Substitutions in a minibinder against a CheW-like domain-containing protein

The target was a CheW-like domain-containing protein from Verrucomicrobiota.

Target sequence: MENTTQLCTFELDGLLFGMDVLFIQEVIRCPNLAPVPLAPSTIEGLLNLRGQILTAIDLRVRLGLEERDAESSSPMLIIARAKTGESAFVVDSVGEVIEVSADTFEPAPSNVPEDIGEFLKGVHKLEHRLLHVLDADSTASFLSHDLQV

Starting binder sequence: SNKKELLAILRIIELVLAARDGEPPEEYEELSEEEKKSVKKQMEMFSTEELEKFRRRLMRRLGQ

In silico complex, binder last:
Amino acid sequence: MENTTQLCTFELDGLLFGMDVLFIQEVIRCPNLAPVPLAPSTIEGLLNLRGQILTAIDLRVRLGLEERDAESSSPMLIIARAKTGESAFVVDSVGEVIEVSADTFEPAPSNVPEDIGEFLKGVHKLEHRLLHVLDADSTASFLSHDLQV
Amino acid sequence: SNKKELLAILRIIELVLAARDGEPPEEYEELSEEEKKSVKKQMEMFSTEELEKFRRRLMRRLGQ
Repeated sequence: MENTTQLCTFELDGLLFGMDVLFIQEVIRCPNLAPVPLAPSTIEGLLNLRGQILTAIDLRVRLGLEERDAESSSPMLIIARAKTGESAFVVDSVGEVIEVSADTFEPAPSNVPEDIGEFLKGVHKLEHRLLHVLDADSTASFLSHDLQV
Repeated sequence: SNKKELLAILRIIELVLAARDGEPPEEYEELSEEEKKSVKKQMEMFSTEELEKFRRRLMRRLGQ
């Protein structure tokens, strides 16, 4: 009996991430976003998706990674269904949907930076890369961390 | 910081809505050029109805 999960893979700053496809509504090329200059840099901007305004969260900033080079990048949006509603995640690129086994799932290693580790469900060790599995709810829920400041 | 993020987004939305009602608030003239560009972009991208719905959603998150 197989115990497997399908993950949508994506990249941020050369690192490989995955999110359970059950949380993913759709993936689109990142459109023009309305900036919000007073908001922290974790908020890339706002977009209209079928008559609904969504907040686009810059995952590089959210995870403490270097900011993207705006001139040389063509980012994608992952629209996820989180407990707080639909959220948009800005990522560098979207890869394949892969099937992973519970047998290869491990807790986040102790040497994973805390800024990333806070949002991980765990990791899968692939042949030449570490696949970081993000928790959609905690990643989208920047408002629930009000007391962390 | 998360409450501050919501308030920042909300402030710009309220300025857009006020400008559409023909009542530009005094605050608008004090905005930076970057902030004025944001207001203009939101006016171009979003309807009043969409902005009102989003504003109500943000207010609920703030416990209002």

All structures, and the effect of every sequence change, were predicted by computation rather than measured.

(1) The first variant was S38D+F46I+E50L. In the starting binder, S38 hydrogen-bonded to the backbone of target P35, F46 lay against target A34, L46, L47, N48 and I53, and E50 hydrogen-bonded to target N48. The variant was predicted to bind far worse than the start. It had no reliable docked arrangement, so the loss could not be traced, although two hydrogen-bonding groups and a well-packed ring had been replaced.

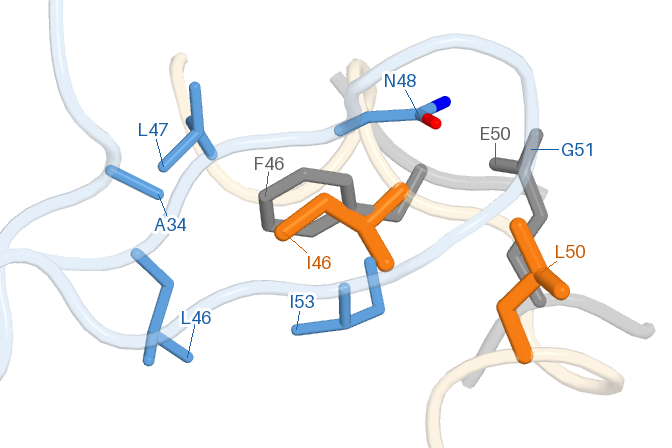
F46I and E50L near target A34, L46, N48 and I53, with old side chains in gray, new ones in orange and target residues in blue. Each close-up shows one of several predicted models, with close polar atoms joined by dashes; some don't hold up in repeat predictions, and the text doesn't count them.

(2) S38G removed the helix 3 side chain that bonded to target P35 and rested on P37. It came out far ahead in the prediction and became the incumbent. G38 only grazed those prolines, but in helix 1, I9 gained target I43 and I12 gained target V36 and P37, while A8 and E34 lost target L38 and P37, respectively. Removing the side chain may have let the binder settle into packing worth more than the hydrogen bond.

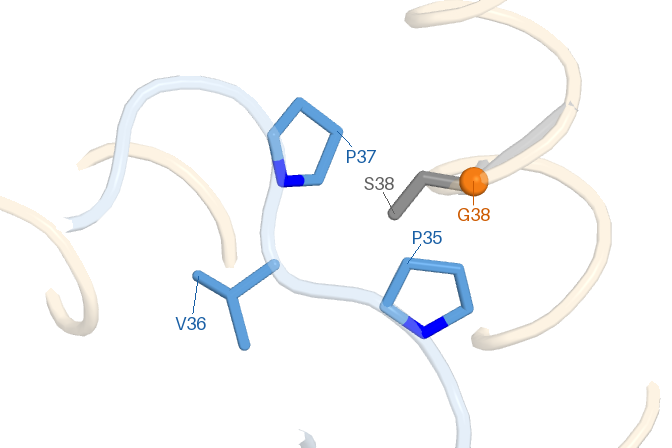
S38G beside target P35, V36 and P37.

(3) I12L altered the helix 1 residue lying against target V36 and P37. Predicted binding was much weaker than the incumbent's. L12 kept only V36, and binder I9 lost target I43, suggesting that the fit depended on isoleucine's β-branched shape as well as its hydrophobicity.

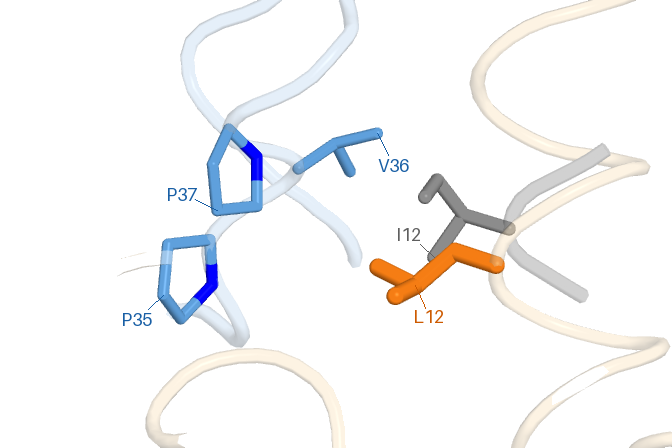
I12L beside target P35, V36 and P37.

(4) E5I+I9F+M45I replaced E5, which touched target P40, I43 and F142, along with I9 on target I43 and M45 on target A34. The combination was computed to be strongly unfavorable. No dependable complex emerged to show which substitution was responsible.

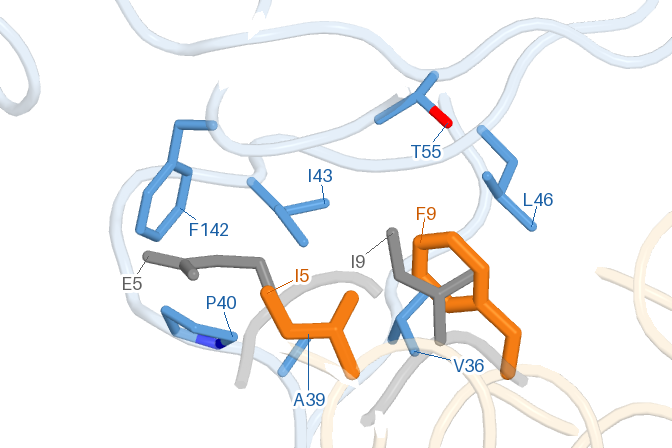
E5I and I9F near target V36, P40, I43 and F142.

(5) In K41R+E50D+F54V, the original K41 lay on target A34 and P35, E50 bonded to target N48, and F54 covered target L46 and I53. This variant fell far behind in the prediction, and its placement was uncertain. Shortening two helix 4 side chains may have cost polar reach and hydrophobic cover, but neither substitution was tested alone.

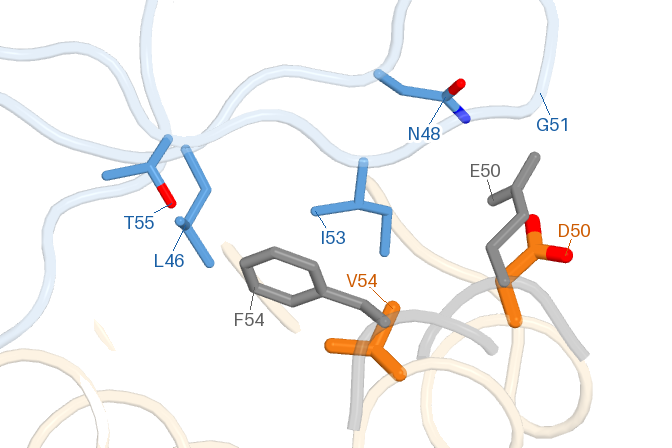
F54V and E50D near target L46, N48, G51 and I53.

(6) I9F, on its own, enlarged a helix 1 residue that touched only target I43. The variant was predicted to bind much more weakly. F9 reached target V36, A39, I43, L46 and F142, and binder I12 gained target L38, but binder E5 lost target I43 and F142, and binder A8 lost target A39. In this sequence background, the ring seemed to win its contacts at its neighbors' expense.

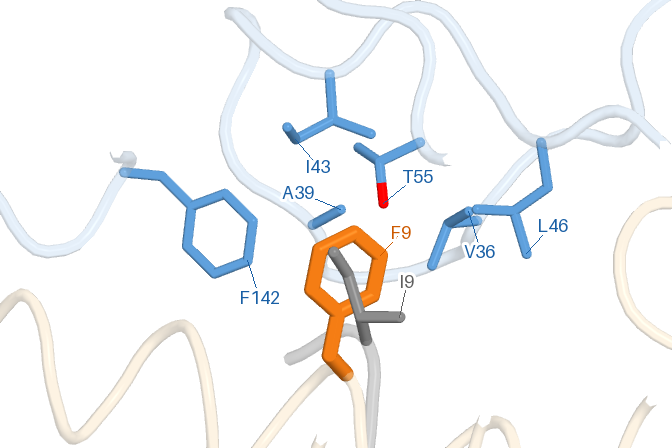
I9F among target V36, A39, I43, L46 and F142.

(7) N2I+E5I+M45N changed N2, which hydrogen-bonded to the backbone of target F142, together with E5 on target P40, I43 and F142 and M45 on target A34. Modelled binding was far worse, and the binder could not be placed reliably. Losing polar side chains at the start of helix 1 was one possible cause, inseparable here from M45N.

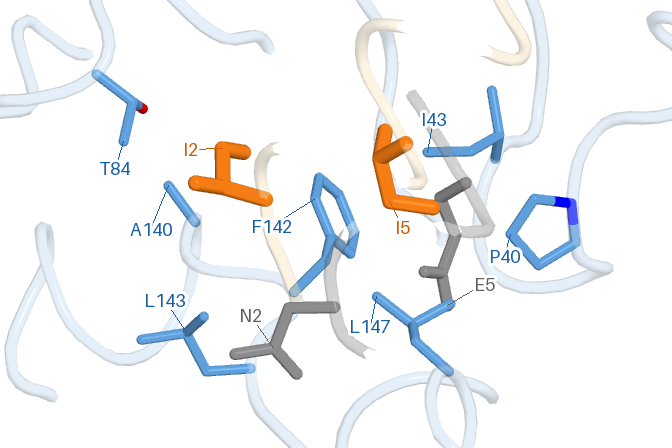
E5I and N2I near target P40, I43, F142 and L143.

(8) K41W put an indole in place of the helix 3 lysine that ran along target A34 and P35. It came out far behind in the prediction. W41 kept both partners and added target N32, so the contacts did not explain the loss. A bulky, rigid ring may have suited this site less than a flexible chain.

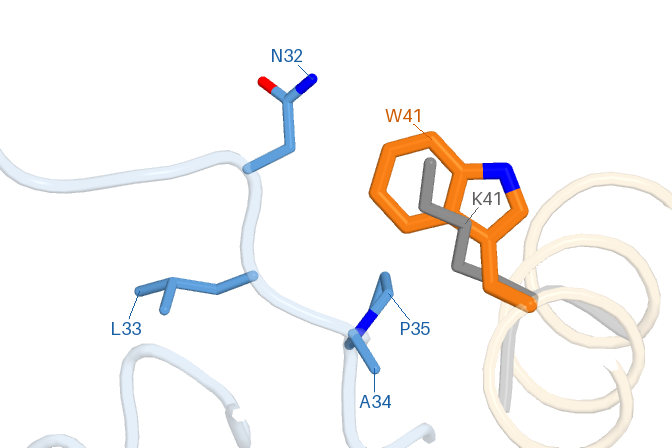
K41W beside target N32, L33, A34 and P35.

(9) N2V+E5I+M45I placed β-branched side chains where N2 had bonded to target F142, E5 had met target P40, I43 and F142, and M45 had touched target A34. The set was computed to be highly unfavorable and gave no trustworthy binding geometry. It shared E5I with variants 4 and 7, which cast suspicion on that substitution without isolating it.

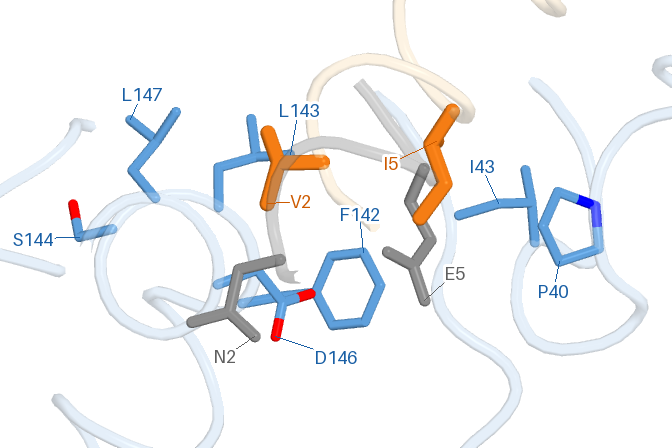
E5I and N2V near target P40, I43, F142 and D146.

(10) N2Y+E35F+M45Y introduced aromatic rings at positions that had contacted the target at F142, at P37 and L38, and at A34, respectively. The variant was predicted to bind far more weakly. Crowding was a plausible reason, but the modelled complex was too uncertain to show it.

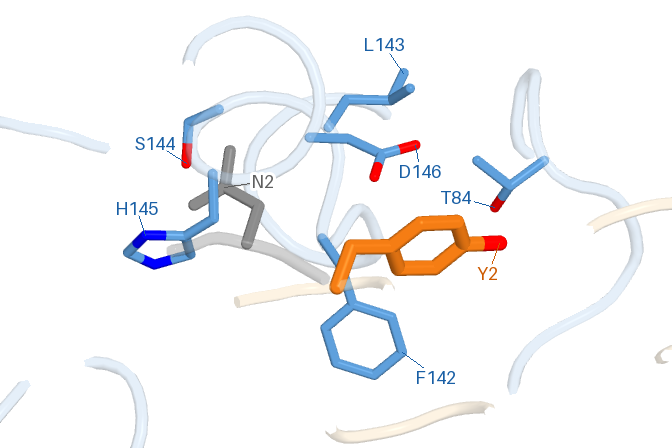
N2Y near target T84, F142, L143 and D146.

(11) V39W enlarged a helix 3 residue that only brushed target P37. The prediction put it far behind the incumbent. W39 found no lasting partner on the target, leaving the size of the loss unexplained by contacts; its bulk may have disturbed the binder's own packing.

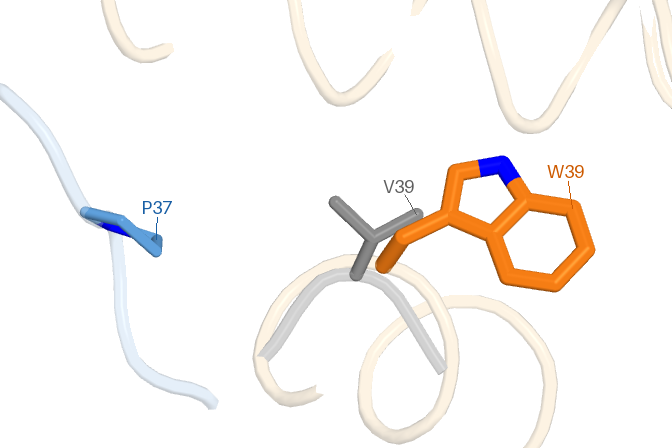
V39W near target P37.

(12) R61F replaced the helix 4 arginine that leaned on target T84 and formed a salt bridge with target D146. It was predicted to bind worse, though by less than the preceding losses. F61 kept T84 and reached target L143 and L147, but this hydrophobic packing apparently did not make up for the lost polar interaction.

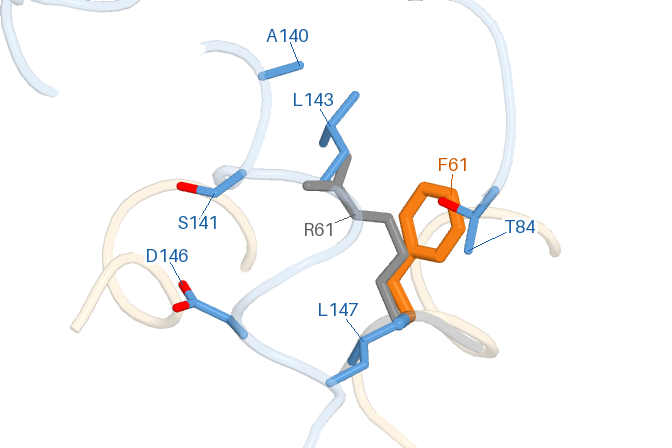
R61F near target T84, L143, D146 and L147.

(13) R20M+P25R+E50Q altered two residues with no consistent target contact, plus E50, which bonded to target N48 and touched G51 and I53. The variant was predicted to bind more tightly and became the incumbent. Q50 kept those contacts and added a hydrogen bond to the backbone of target G51, plausibly because an amide can donate where a carboxylate cannot. M20 and R25 stayed off the interface, although their share of the gain could not be separated.

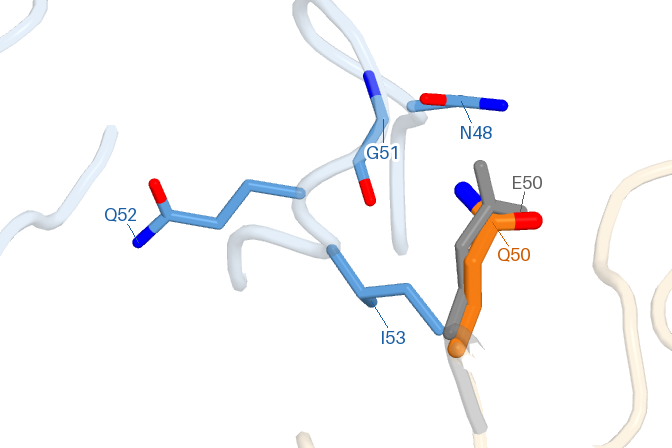
E50Q beside target N48, G51, Q52 and I53.

(14) E5I+I9Y+R57Q came next. In the new incumbent, E5 bonded to target T42 and touched P40, I43 and F142, I9 met target I43, and R57 lay on target Q52 while bonding to the I53 backbone. Much weaker binding was predicted. Y9 spread over target V36, I43, L46 and F142 and bonded to T55, but I5 lacked the bond to target T42, and Q57 lost steady contact altogether. Binder E35 and R61 also left target L38 and T84, respectively, and these losses may have outweighed the ring's added contacts.

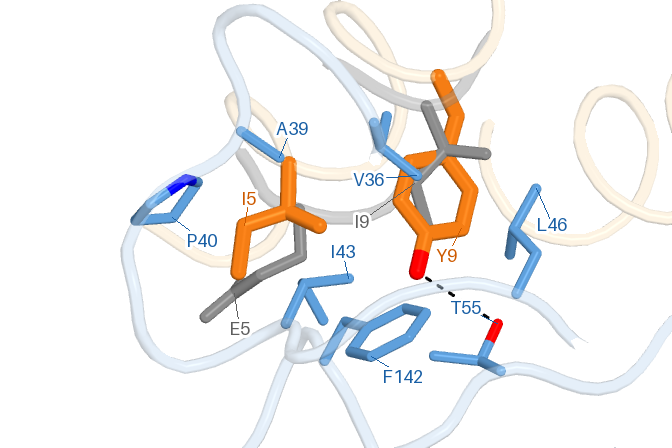
E5I and I9Y near target P40, I43, L46, T55 and F142.

(15) I9F+A19L+K41M changed I9 on target I43, the noncontacting A19, and K41 on target A34 and P35. This combination came out ahead in the prediction and was carried forward. F9 again met target V36, A39, I43, L46 and F142, M41 lay along target N32, L33 and A34, and L19 stayed clear of the target. Binder L6, A8 and V39 gained target P40, L38 and P37, respectively, while binder E5 lost target F142 and E35 lost target L38. Because I9F alone had been computed to be strongly unfavorable, its effect probably depended on A19L, K41M or the substitutions inherited from variant 13.

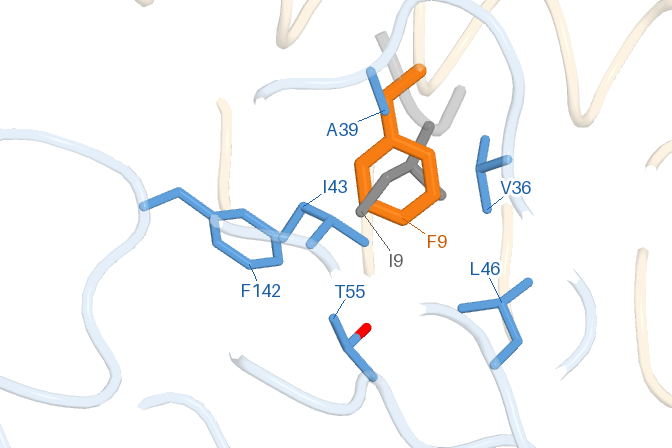
I9F among target V36, A39, I43, L46 and F142.

(16) E5S+F9L+G38Q replaced E5 on target P40, F9 in its hydrophobic patch, and G38, which scarcely reached target P35. It was computed to be strongly unfavorable. S5 added target F142 and Q38 pressed on target P35 and P37, but L9 kept only target V36 and L46. Binder R61 gained a bond to the target T84 backbone, whereas L6, A8 and V39 lost their recently gained contacts. A side chain at position 38 may have held the binder off the target, with the smaller L9 adding to the loss.

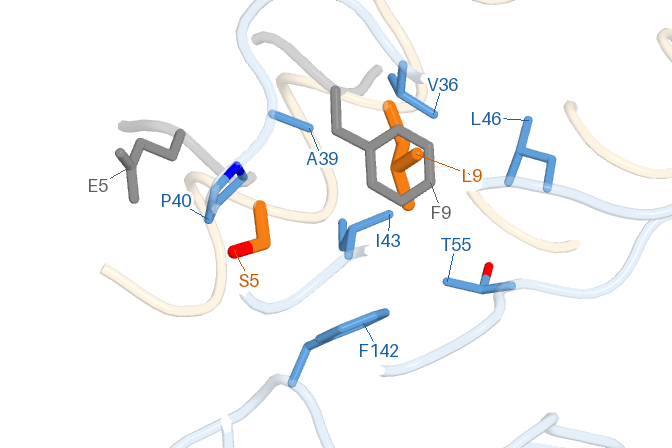
F9L and E5S near target V36, P40, I43, L46 and F142.

The best design was variant 15, which carried I9F+A19L+R20M+P25R+S38G+K41M+E50Q. It was predicted to bind far better than the start, with a confidently modelled interface.

Final binder sequence: SNKKELLAFLRIIELVLALMDGEPREEYEELSEEEKKGVKMQMEMFSTEQLEKFRRRLMRRLGQ

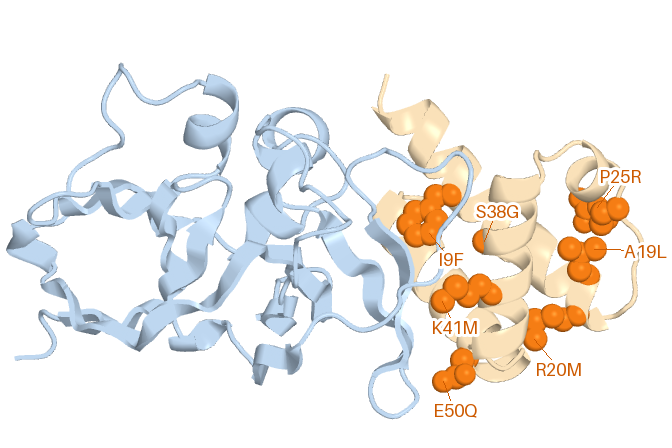
The final complex, with the target in pale blue, the binder in pale orange and side chains that differ from the start as orange spheres.

The predictions favored a binder that covered target V36, I43, L46, I53 and F142 with hydrophobic side chains, chiefly F9, I12, F46 and F54, supported by L6, L51, L58 and L62. Isoleucine was preferred to leucine at position 12, and phenylalanine at position 9 was favored only alongside other substitutions. Opposite target P35 and P37, glycine at position 38 gave the only gain traceable to a single substitution, while flexible methionines at 41 and 45 lay against target A34.

Around this core, the favored design kept hydrogen bonds from binder N2 to target F142, Q42 to P35, Q50 to N48 and G51, R57 to I53, and R61 to T84 and A140, mostly through the target's backbone. The predictions disfavored tryptophan at binder positions 39 and 41 and phenylalanine at 61. Every variant that replaced binder N2, E5, M45, F46, F54 or R57 also fell far behind, although those positions were changed only in combination.